Designing a nanobody against a stony coral profilin

The site on this profilin, from Scleractinia, poses a problem of mixed chemistry. Aromatic and aliphatic side chains lie among charges of both signs, and both ends of the chain are close by. A binder has to cover the nonpolar surface while compensating the polar groups for any water it takes from them.

The target sequence is: MESEENWSEFVKEHLFVGTILDGVIVLTKRGDSIYSCGNLQDLTQKYYAQFLVIFTTTSEEQDSAACQKGFILQTANDDQEIKYIIYSKNFCSVYAMSRHNRSGIIVCSLPYGVLIATYSFPCTSVKAIEIVENTCEQLRR

The binder is a nanobody (VHH), which starts as: QVQLVESGGALVQPGGSLRLSCAASGFTVSKNNMRWYRQAPGKEREWVAGMEYIPGIISYEDSVKGRFTISRDDARNTVYLQMNSLKPEDTAVYYCNVYVDGEYWGQGTQVTVSS

Here is the predicted structure of the unmutated complex.
Amino acid sequence: MESEENWSEFVKEHLFVGTILDGVIVLTKRGDSIYSCGNLQDLTQKYYAQFLVIFTTTSEEQDSAACQKGFILQTANDDQEIKYIIYSKNFCSVYAMSRHNRSGIIVCSLPYGVLIATYSFPCTSVKAIEIVENTCEQLRR
Amino acid sequence: QVQLVESGGALVQPGGSLRLSCAASGFTVSKNNMRWYRQAPGKEREWVAGMEYIPGIISYEDSVKGRFTISRDDARNTVYLQMNSLKPEDTAVYYCNVYVDGEYWGQGTQVTVSS
Repeated sequence: MESEENWSEFVKEHLFVGTILDGVIVLTKRGDSIYSCGNLQDLTQKYYAQFLVIFTTTSEEQDSAACQKGFILQTANDDQEIKYIIYSKNFCSVYAMSRHNRSGIIVCSLPYGVLIATYSFPCTSVKAIEIVENTCEQLRR
Repeated sequence: QVQLVESGGALVQPGGSLRLSCAASGFTVSKNNMRWYRQAPGKEREWVAGMEYIPGIISYEDSVKGRFTISRDDARNTVYLQMNSLKPEDTAVYYCNVYVDGEYWGQGTQVTVSS
């Protein structure tokens, strides 16, 4: 569709999927995919809810339980499910890393859903976060 | 002063069509992220469609894809939502939304799809 082509150009120009980031998926609050690319292009729908539920917590106990669960998913680059440990969570952004810190996930809330981005070594968490947060700031306006 | 005024809501039979308008003042629609939301009785307000500031990015909630079309008329500073093949579950108050120096909403326009 015309809207998917426009997302593709936007993601390429602002998120650098294929050069810096590994993949991106954008979900609505209902859990439907608006756009996906890279190692998240064919992400199975069973993994979507965890990225939405993380922003619905209302207490410190709920936040702690959600962070302890982390994220579990199998990307196109993986032979099995990988657990990502959440090390930072605030009102609008969640950062997680795989067990050996070789790959990471950034989840940002948007007015209409969430954006999920993946990255892996040699991309650092600092670089990936900078790119994703700057882009999501535009999308949140 | 930023203002959004929705219009075009009506009672229509299933399968019918409506075009909603969102007249904007105090900012330029082509330079801002313009979005349509809807709220059915007893439900939370939900996103329906968006036309993002980055030119040509248009997105739709899955349940309206292929039936609804967002567009704009820059000369009139107005955003539209063309709604075709309407279903009873499309019944809601429809709101347009923008973030300029803060978040703004119109008063909404009622769409009712009923036989």

All the complexes here are computer models, and the outcomes are predictions drawn from them rather than measurements. Numbering is sequential along each chain and follows no antibody scheme. Profilin residues are marked as the target's, and all others are the binder's. Each variant is compared with the reference, the best design so far. At first this is the starting nanobody, which has no reliable placement on the target.

The first variant, N33Y with R35Y in CDR1, comes out behind in the prediction. It trades a small amide and a positive charge for two bulky aromatic rings. Neither design has a dependable pose, so there are no contacts to explain the difference, and the start remains the reference.

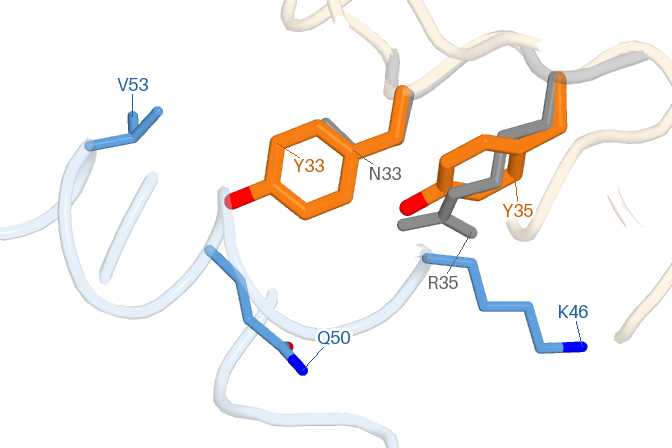
N33Y and R35Y near target K46, Q50 and V53, with the old binder laid onto the new pose, old side chains in gray, new ones in orange and target residues in blue. Here and below, any dashes link polar atoms that lie close in one sampled model; the text goes by what most predictions agree on, which may be fewer bonds.

I57T, in CDR2, comes out far ahead in the prediction and becomes the reference. The nanobody now takes a defined position, with T57 resting against target S3. Threonine keeps the branched shape of isoleucine but is smaller and carries a hydroxyl, which may suit a small polar neighbor, though this contact hardly explains so large a gain. In this pose, CDR2 faces the helix near the start of the target chain, and CDR1 meets the target's C-terminal end.

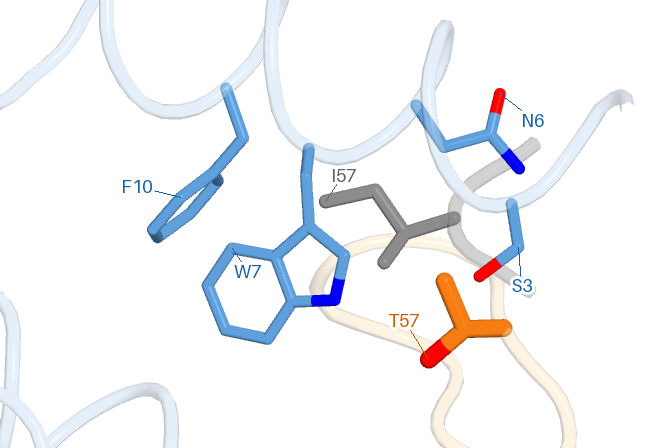
I57T with target S3, N6, W7 and F10.

R35M, in CDR1, falls far behind in the prediction. In the reference, R35 lies against target P111 and hydrogen bonds to the backbone of target L139, R140 and R141. With methionine, the model finds no convincing arrangement. The end of a helix exposes backbone oxygens, and the positive guanidinium group of arginine can donate to several at once. Methionine is long and flexible too, but lacks both charge and donors, which is the likely reason for the loss.

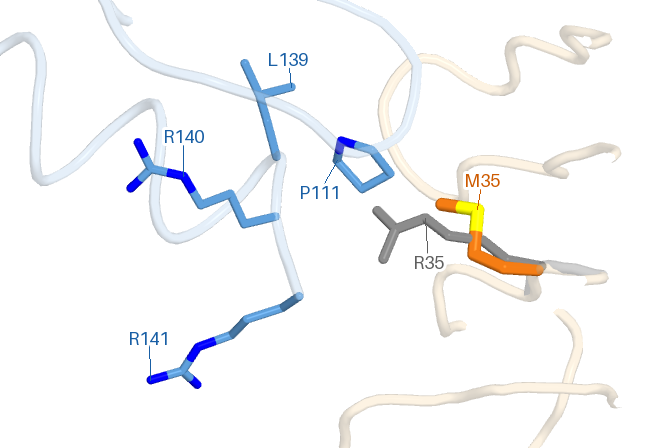
R35M laid onto the earlier design's pose, beside target P111, L139, R140 and R141.

With P55V in CDR2, the design comes out far behind. P55 sits against target W7, F10 and L139, a hydrophobic patch, whereas the valine variant cannot be placed reliably. Valine is nonpolar and of similar size, so hydrophobicity alone seems insufficient in this loop. Proline also restricts the backbone, and may help hold the loop against the patch.

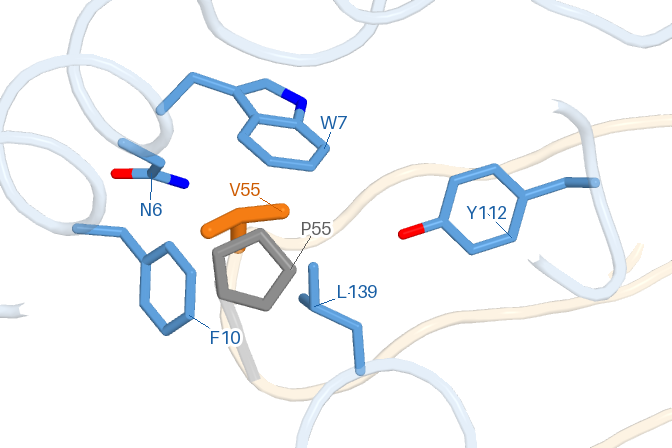
P55V among target N6, W7, F10, Y112 and L139.

The prediction puts P55L far behind the reference. The proline contacts with target W7, F10 and L139 give way to an uncertain pose. Leucine offers more nonpolar surface than valine and still does not stand in for proline, perhaps because loop shape matters more here than added bulk. The reference still carries only I57T.

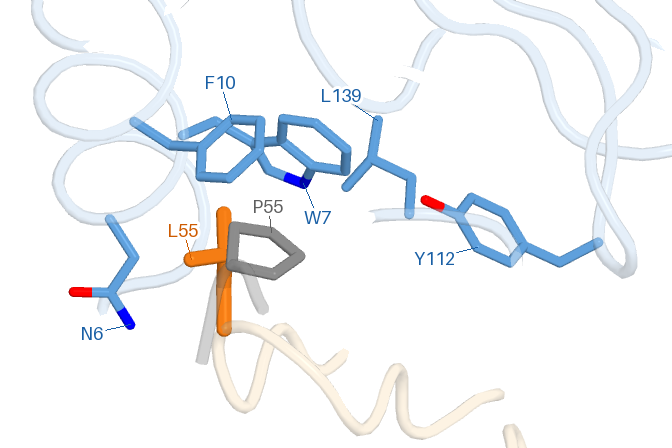
P55L with target N6, W7, F10, Y112 and L139.

Pairing G56L in CDR2 with Y99S in CDR3 leaves the design far behind in the prediction. In the reference, the backbone of G56 hydrogen bonds to target N6, and Y99 lies against target R141. The variant has no settled pose. Serine gives up the broad ring that covers the target arginine, and leucine may restrict a turn that glycine allows, but the two effects cannot be separated.

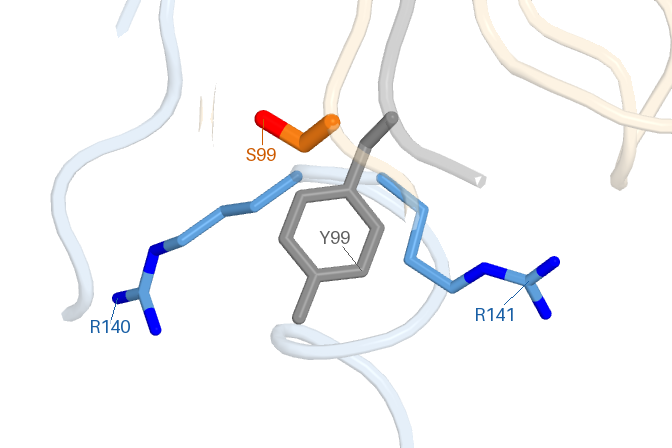
Y99S beside target R140 and R141.

Pairing P55V with G56R, both in CDR2, brings the design out ahead in the prediction, and both substitutions are carried forward. V55 keeps the contacts with target W7 and F10 but loses target L139. R56 retains the backbone hydrogen bond to target N6, adds a further hydrogen bond and packing there, and forms a salt bridge with target E9. Elsewhere, the salt bridge from framework D62 to target R30 is lost.

Since P55V alone falls far behind, it is the addition of arginine that rescues the valine loop, plausibly by anchoring it to the polar side of the helix. G56R is not tested beside proline, so we cannot say whether valine contributes to the gain or is merely tolerated.

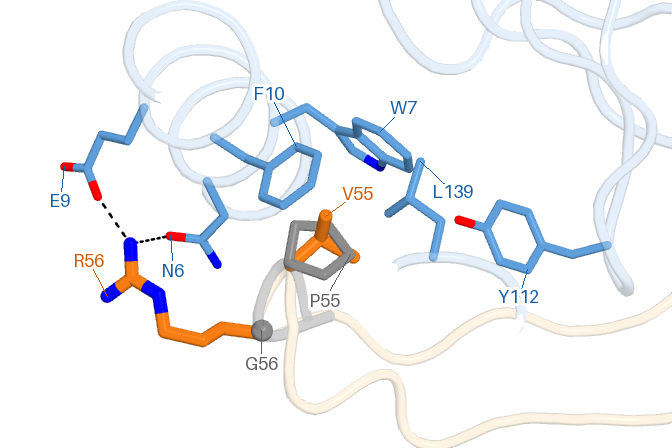
P55V and G56R with target N6, W7, E9, F10, Y112 and L139.

R56H in CDR2 with Y99E in CDR3 comes out far behind this new reference. R56 engages target N6 and E9, and Y99 covers target R141, but with both replaced the model no longer places the binder with confidence. Histidine is shorter than arginine and mostly neutral, so it is a poorer partner for glutamate. E99 might seem a natural match for the target arginine, yet it removes the aromatic surface. Either substitution could be responsible.

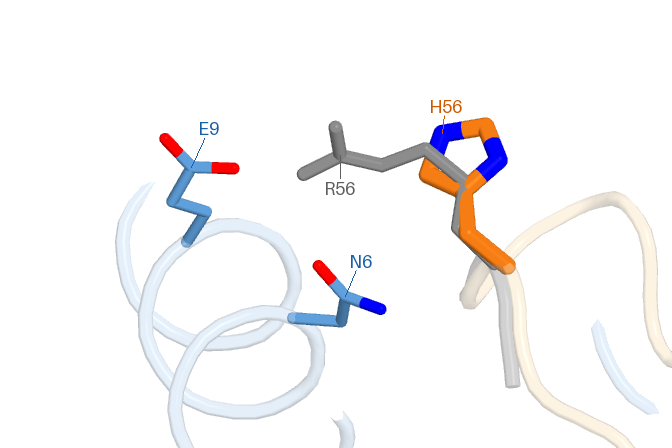
R56H next to target N6 and E9.

The variant with R35H in CDR1 and E52M in CDR2 lands far behind in the prediction. It loses the defined pose in which R35 bonds to the target's C-terminal backbone and E52 leans on target Y112. Histidine probably cannot span the same backbone oxygens, although the change at position 52 may share the blame.

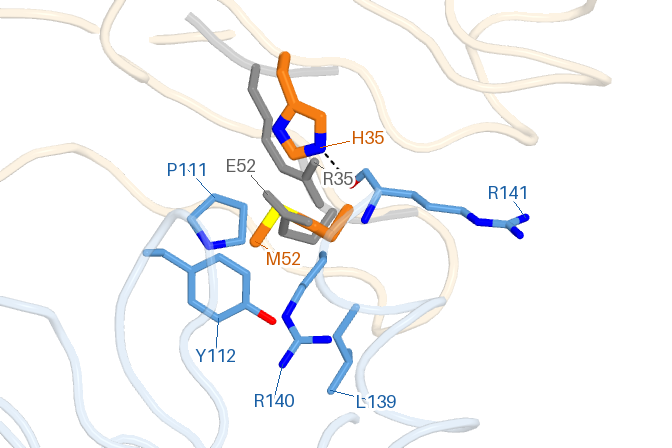
R35H and E52M with target P111, Y112, L139, R140 and R141.

S59G, in CDR2, comes out about level in the prediction and is not kept. S59 only grazes target Y112, and glycine makes no lasting contact. The salt bridge from D62 to target R30 returns, while R56 loses its packing and side-chain hydrogen bond with target N6. These shifts may offset each other, and the serine itself appears to contribute little.

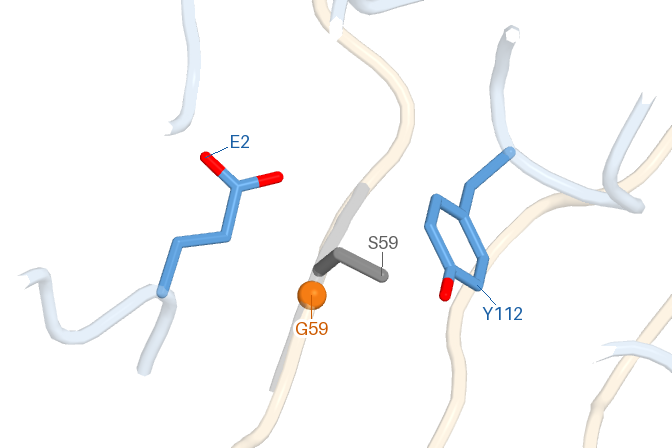
S59G with target E2 and Y112.

N33D, in CDR1, drops far behind in the prediction. N33 touches target R141 and hydrogen bonds to its backbone, while the aspartate variant has no trustworthy pose. The two side chains have nearly the same shape, but aspartate replaces a hydrogen bond donor with a negative charge. Target R141 ends the chain, so that charge would probably face the terminal carboxylate and nearby carbonyl oxygens. A target arginine need not call for an acid when the part being contacted is its backbone.

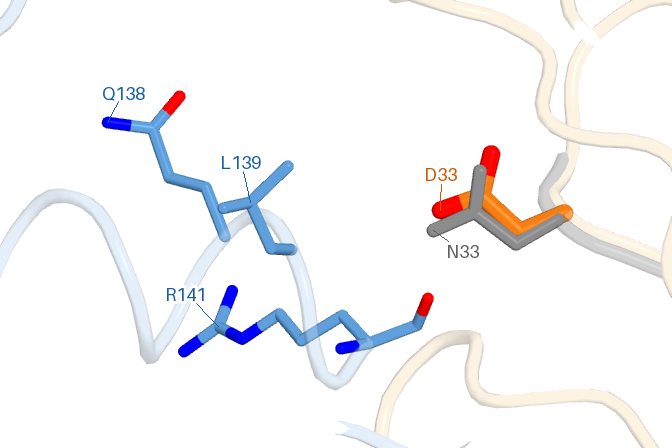
N33D laid onto the earlier design's pose, near target Q138, L139 and R141.

Combining N33Q in CDR1 with V55S in CDR2 puts the design far behind. The contacts of N33 with target R141, and of V55 with target W7 and F10, give way to an unresolved complex. Glutamine keeps the amide but extends it by a carbon, and serine offers little nonpolar surface to aromatic rings. Both are plausible costs, and this variant isolates neither.

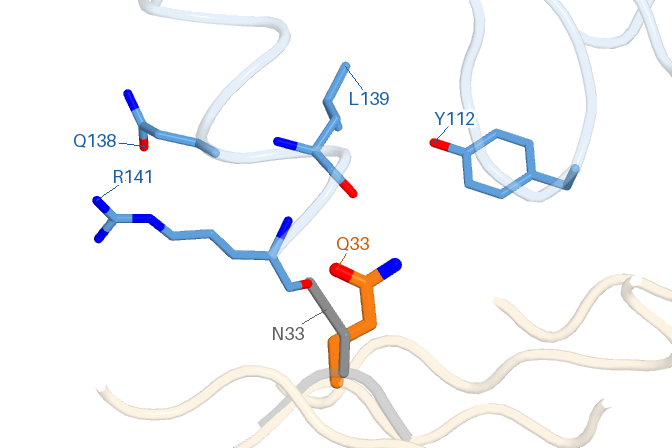
N33Q laid onto the earlier design's pose, with target Y112, Q138, L139 and R141.

T57S with S59W, both in CDR2, comes out far behind in the prediction. S57 hydrogen bonds to target S3, where threonine makes a packing contact, and W59 spreads over target T28, I34 and Y112, where serine only brushes the tyrosine. The backbone of V55 also gains a hydrogen bond to target N6, and D62 regains its salt bridge with target R30. These contacts do not explain the result, and they show that an interface can look richer and still be predicted to bind less well.

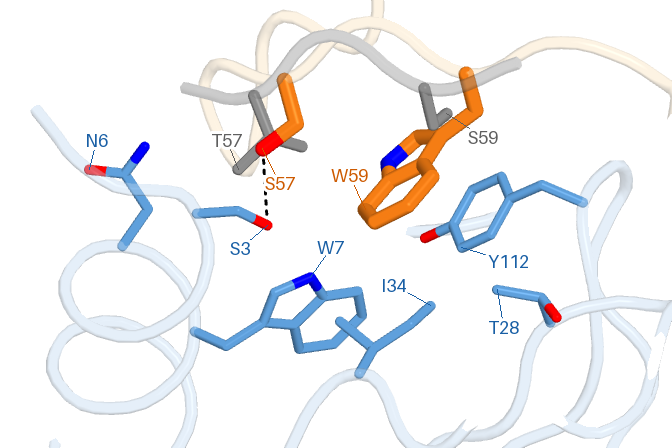
T57S and S59W with target S3, N6, W7, T28, I34 and Y112.

I54T, in CDR2, comes out ahead in the prediction and joins the reference. Isoleucine contacts only target F10. Threonine keeps that contact, also meets target Q138 and L139, and hydrogen bonds to the backbone of target Q138. Its mixed character seems to suit this boundary, with a methyl group for the nonpolar patch and a hydroxyl for the end of the helix. Elsewhere, the salt bridge between D62 and target R30 is restored, and R56 loses its packing against target N6 while keeping its hydrogen bonds.

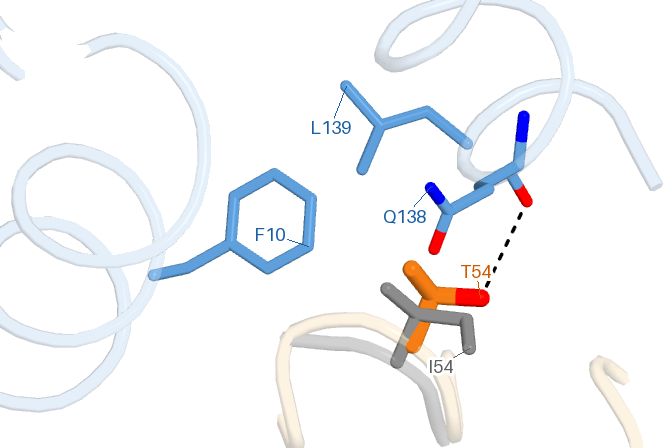
I54T beside target F10, Q138 and L139.

Against this reference, R35L in CDR1 comes out far behind. Arginine still lies on target P111 and bonds to the backbone of target L139, R140 and R141, and with leucine the pose becomes uncertain. Leucine could in principle cover the target proline, but like methionine it has nothing to offer backbone oxygens.

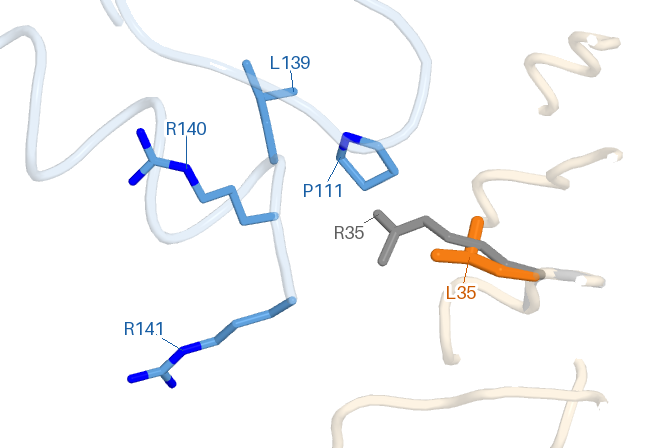
R35L laid onto the earlier design's pose, with target P111, L139, R140 and R141.

The prediction places R35W in CDR1, together with V55N in CDR2, far behind. No reliable complex remains once R35 is taken from the target's C-terminal backbone and V55 from target W7 and F10. Tryptophan is bulky and uncharged, and asparagine would set a polar amide against aromatic rings, so either or both may be at fault.

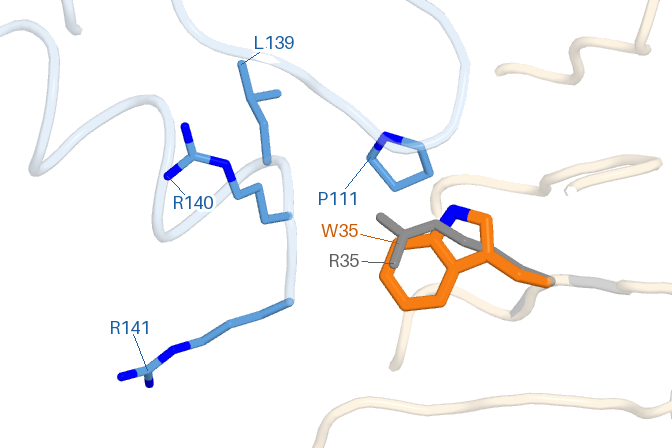
R35W laid onto the earlier design's pose, near target P111, L139, R140 and R141.

R35H on its own comes out far behind in the prediction. The arginine contacts with target P111 and the C-terminal backbone are replaced by no clear pose. Histidine at this CDR1 position is therefore damaging even without E52M. It can donate a hydrogen bond, but apparently lacks the reach and steady positive charge that this spot needs.

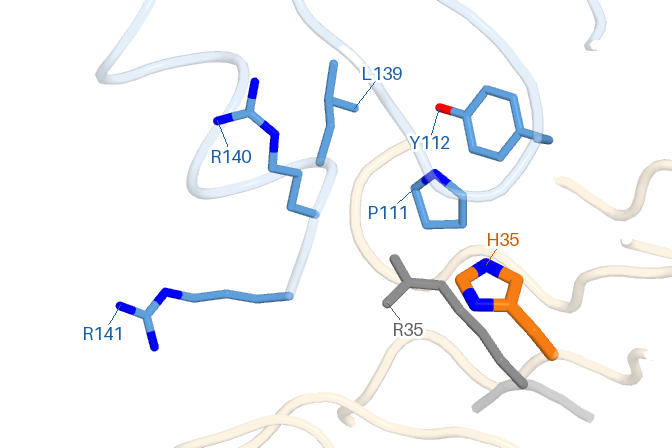
R35H with target P111, Y112, L139, R140 and R141.

The best design overall carries I54T, P55V, G56R and I57T, all in CDR2. It comes out far ahead of the start in the prediction, and its interface is modeled with confidence.

Its sequence is: QVQLVESGGALVQPGGSLRLSCAASGFTVSKNNMRWYRQAPGKEREWVAGMEYTVRTISYEDSVKGRFTISRDDARNTVYLQMNSLKPEDTAVYYCNVYVDGEYWGQGTQVTVSS

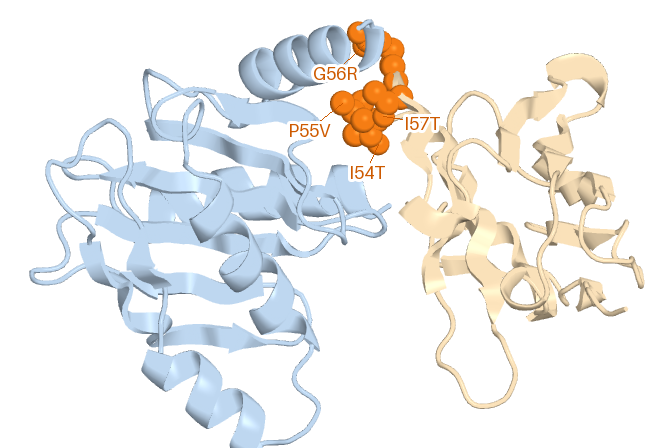
The whole final complex, with the target in pale blue, the binder in pale orange and the side chains that differ from the start as orange spheres.

The predictions favor a binder that offers hydrogen bond donors to the target's C-terminal backbone: a long, positive arginine at 35, a short neutral amide at 33 and a threonine at 54. Along the target's N-terminal helix, they favor a compact nonpolar residue at 55 against target W7 and F10, arginine at 56 for target N6 and E9, and threonine at 57 beside target S3. Valine at 55 does well only in the company of R56. Around this core, Y99 covers target R141, framework W47 lies on target P111 and Y112, E52 touches target Y112, and D62 pairs with target R30 despite the like charge of target D32 nearby. No variant isolates these supporting residues.

The predictions disfavor replacing R35, putting an acid at 33, and removing the proline at 55 while 56 is still glycine. Polar residues at 55, loss of the ring at 99 and tryptophan at 59 also fare badly, though only in paired substitutions, so those warnings are less certain.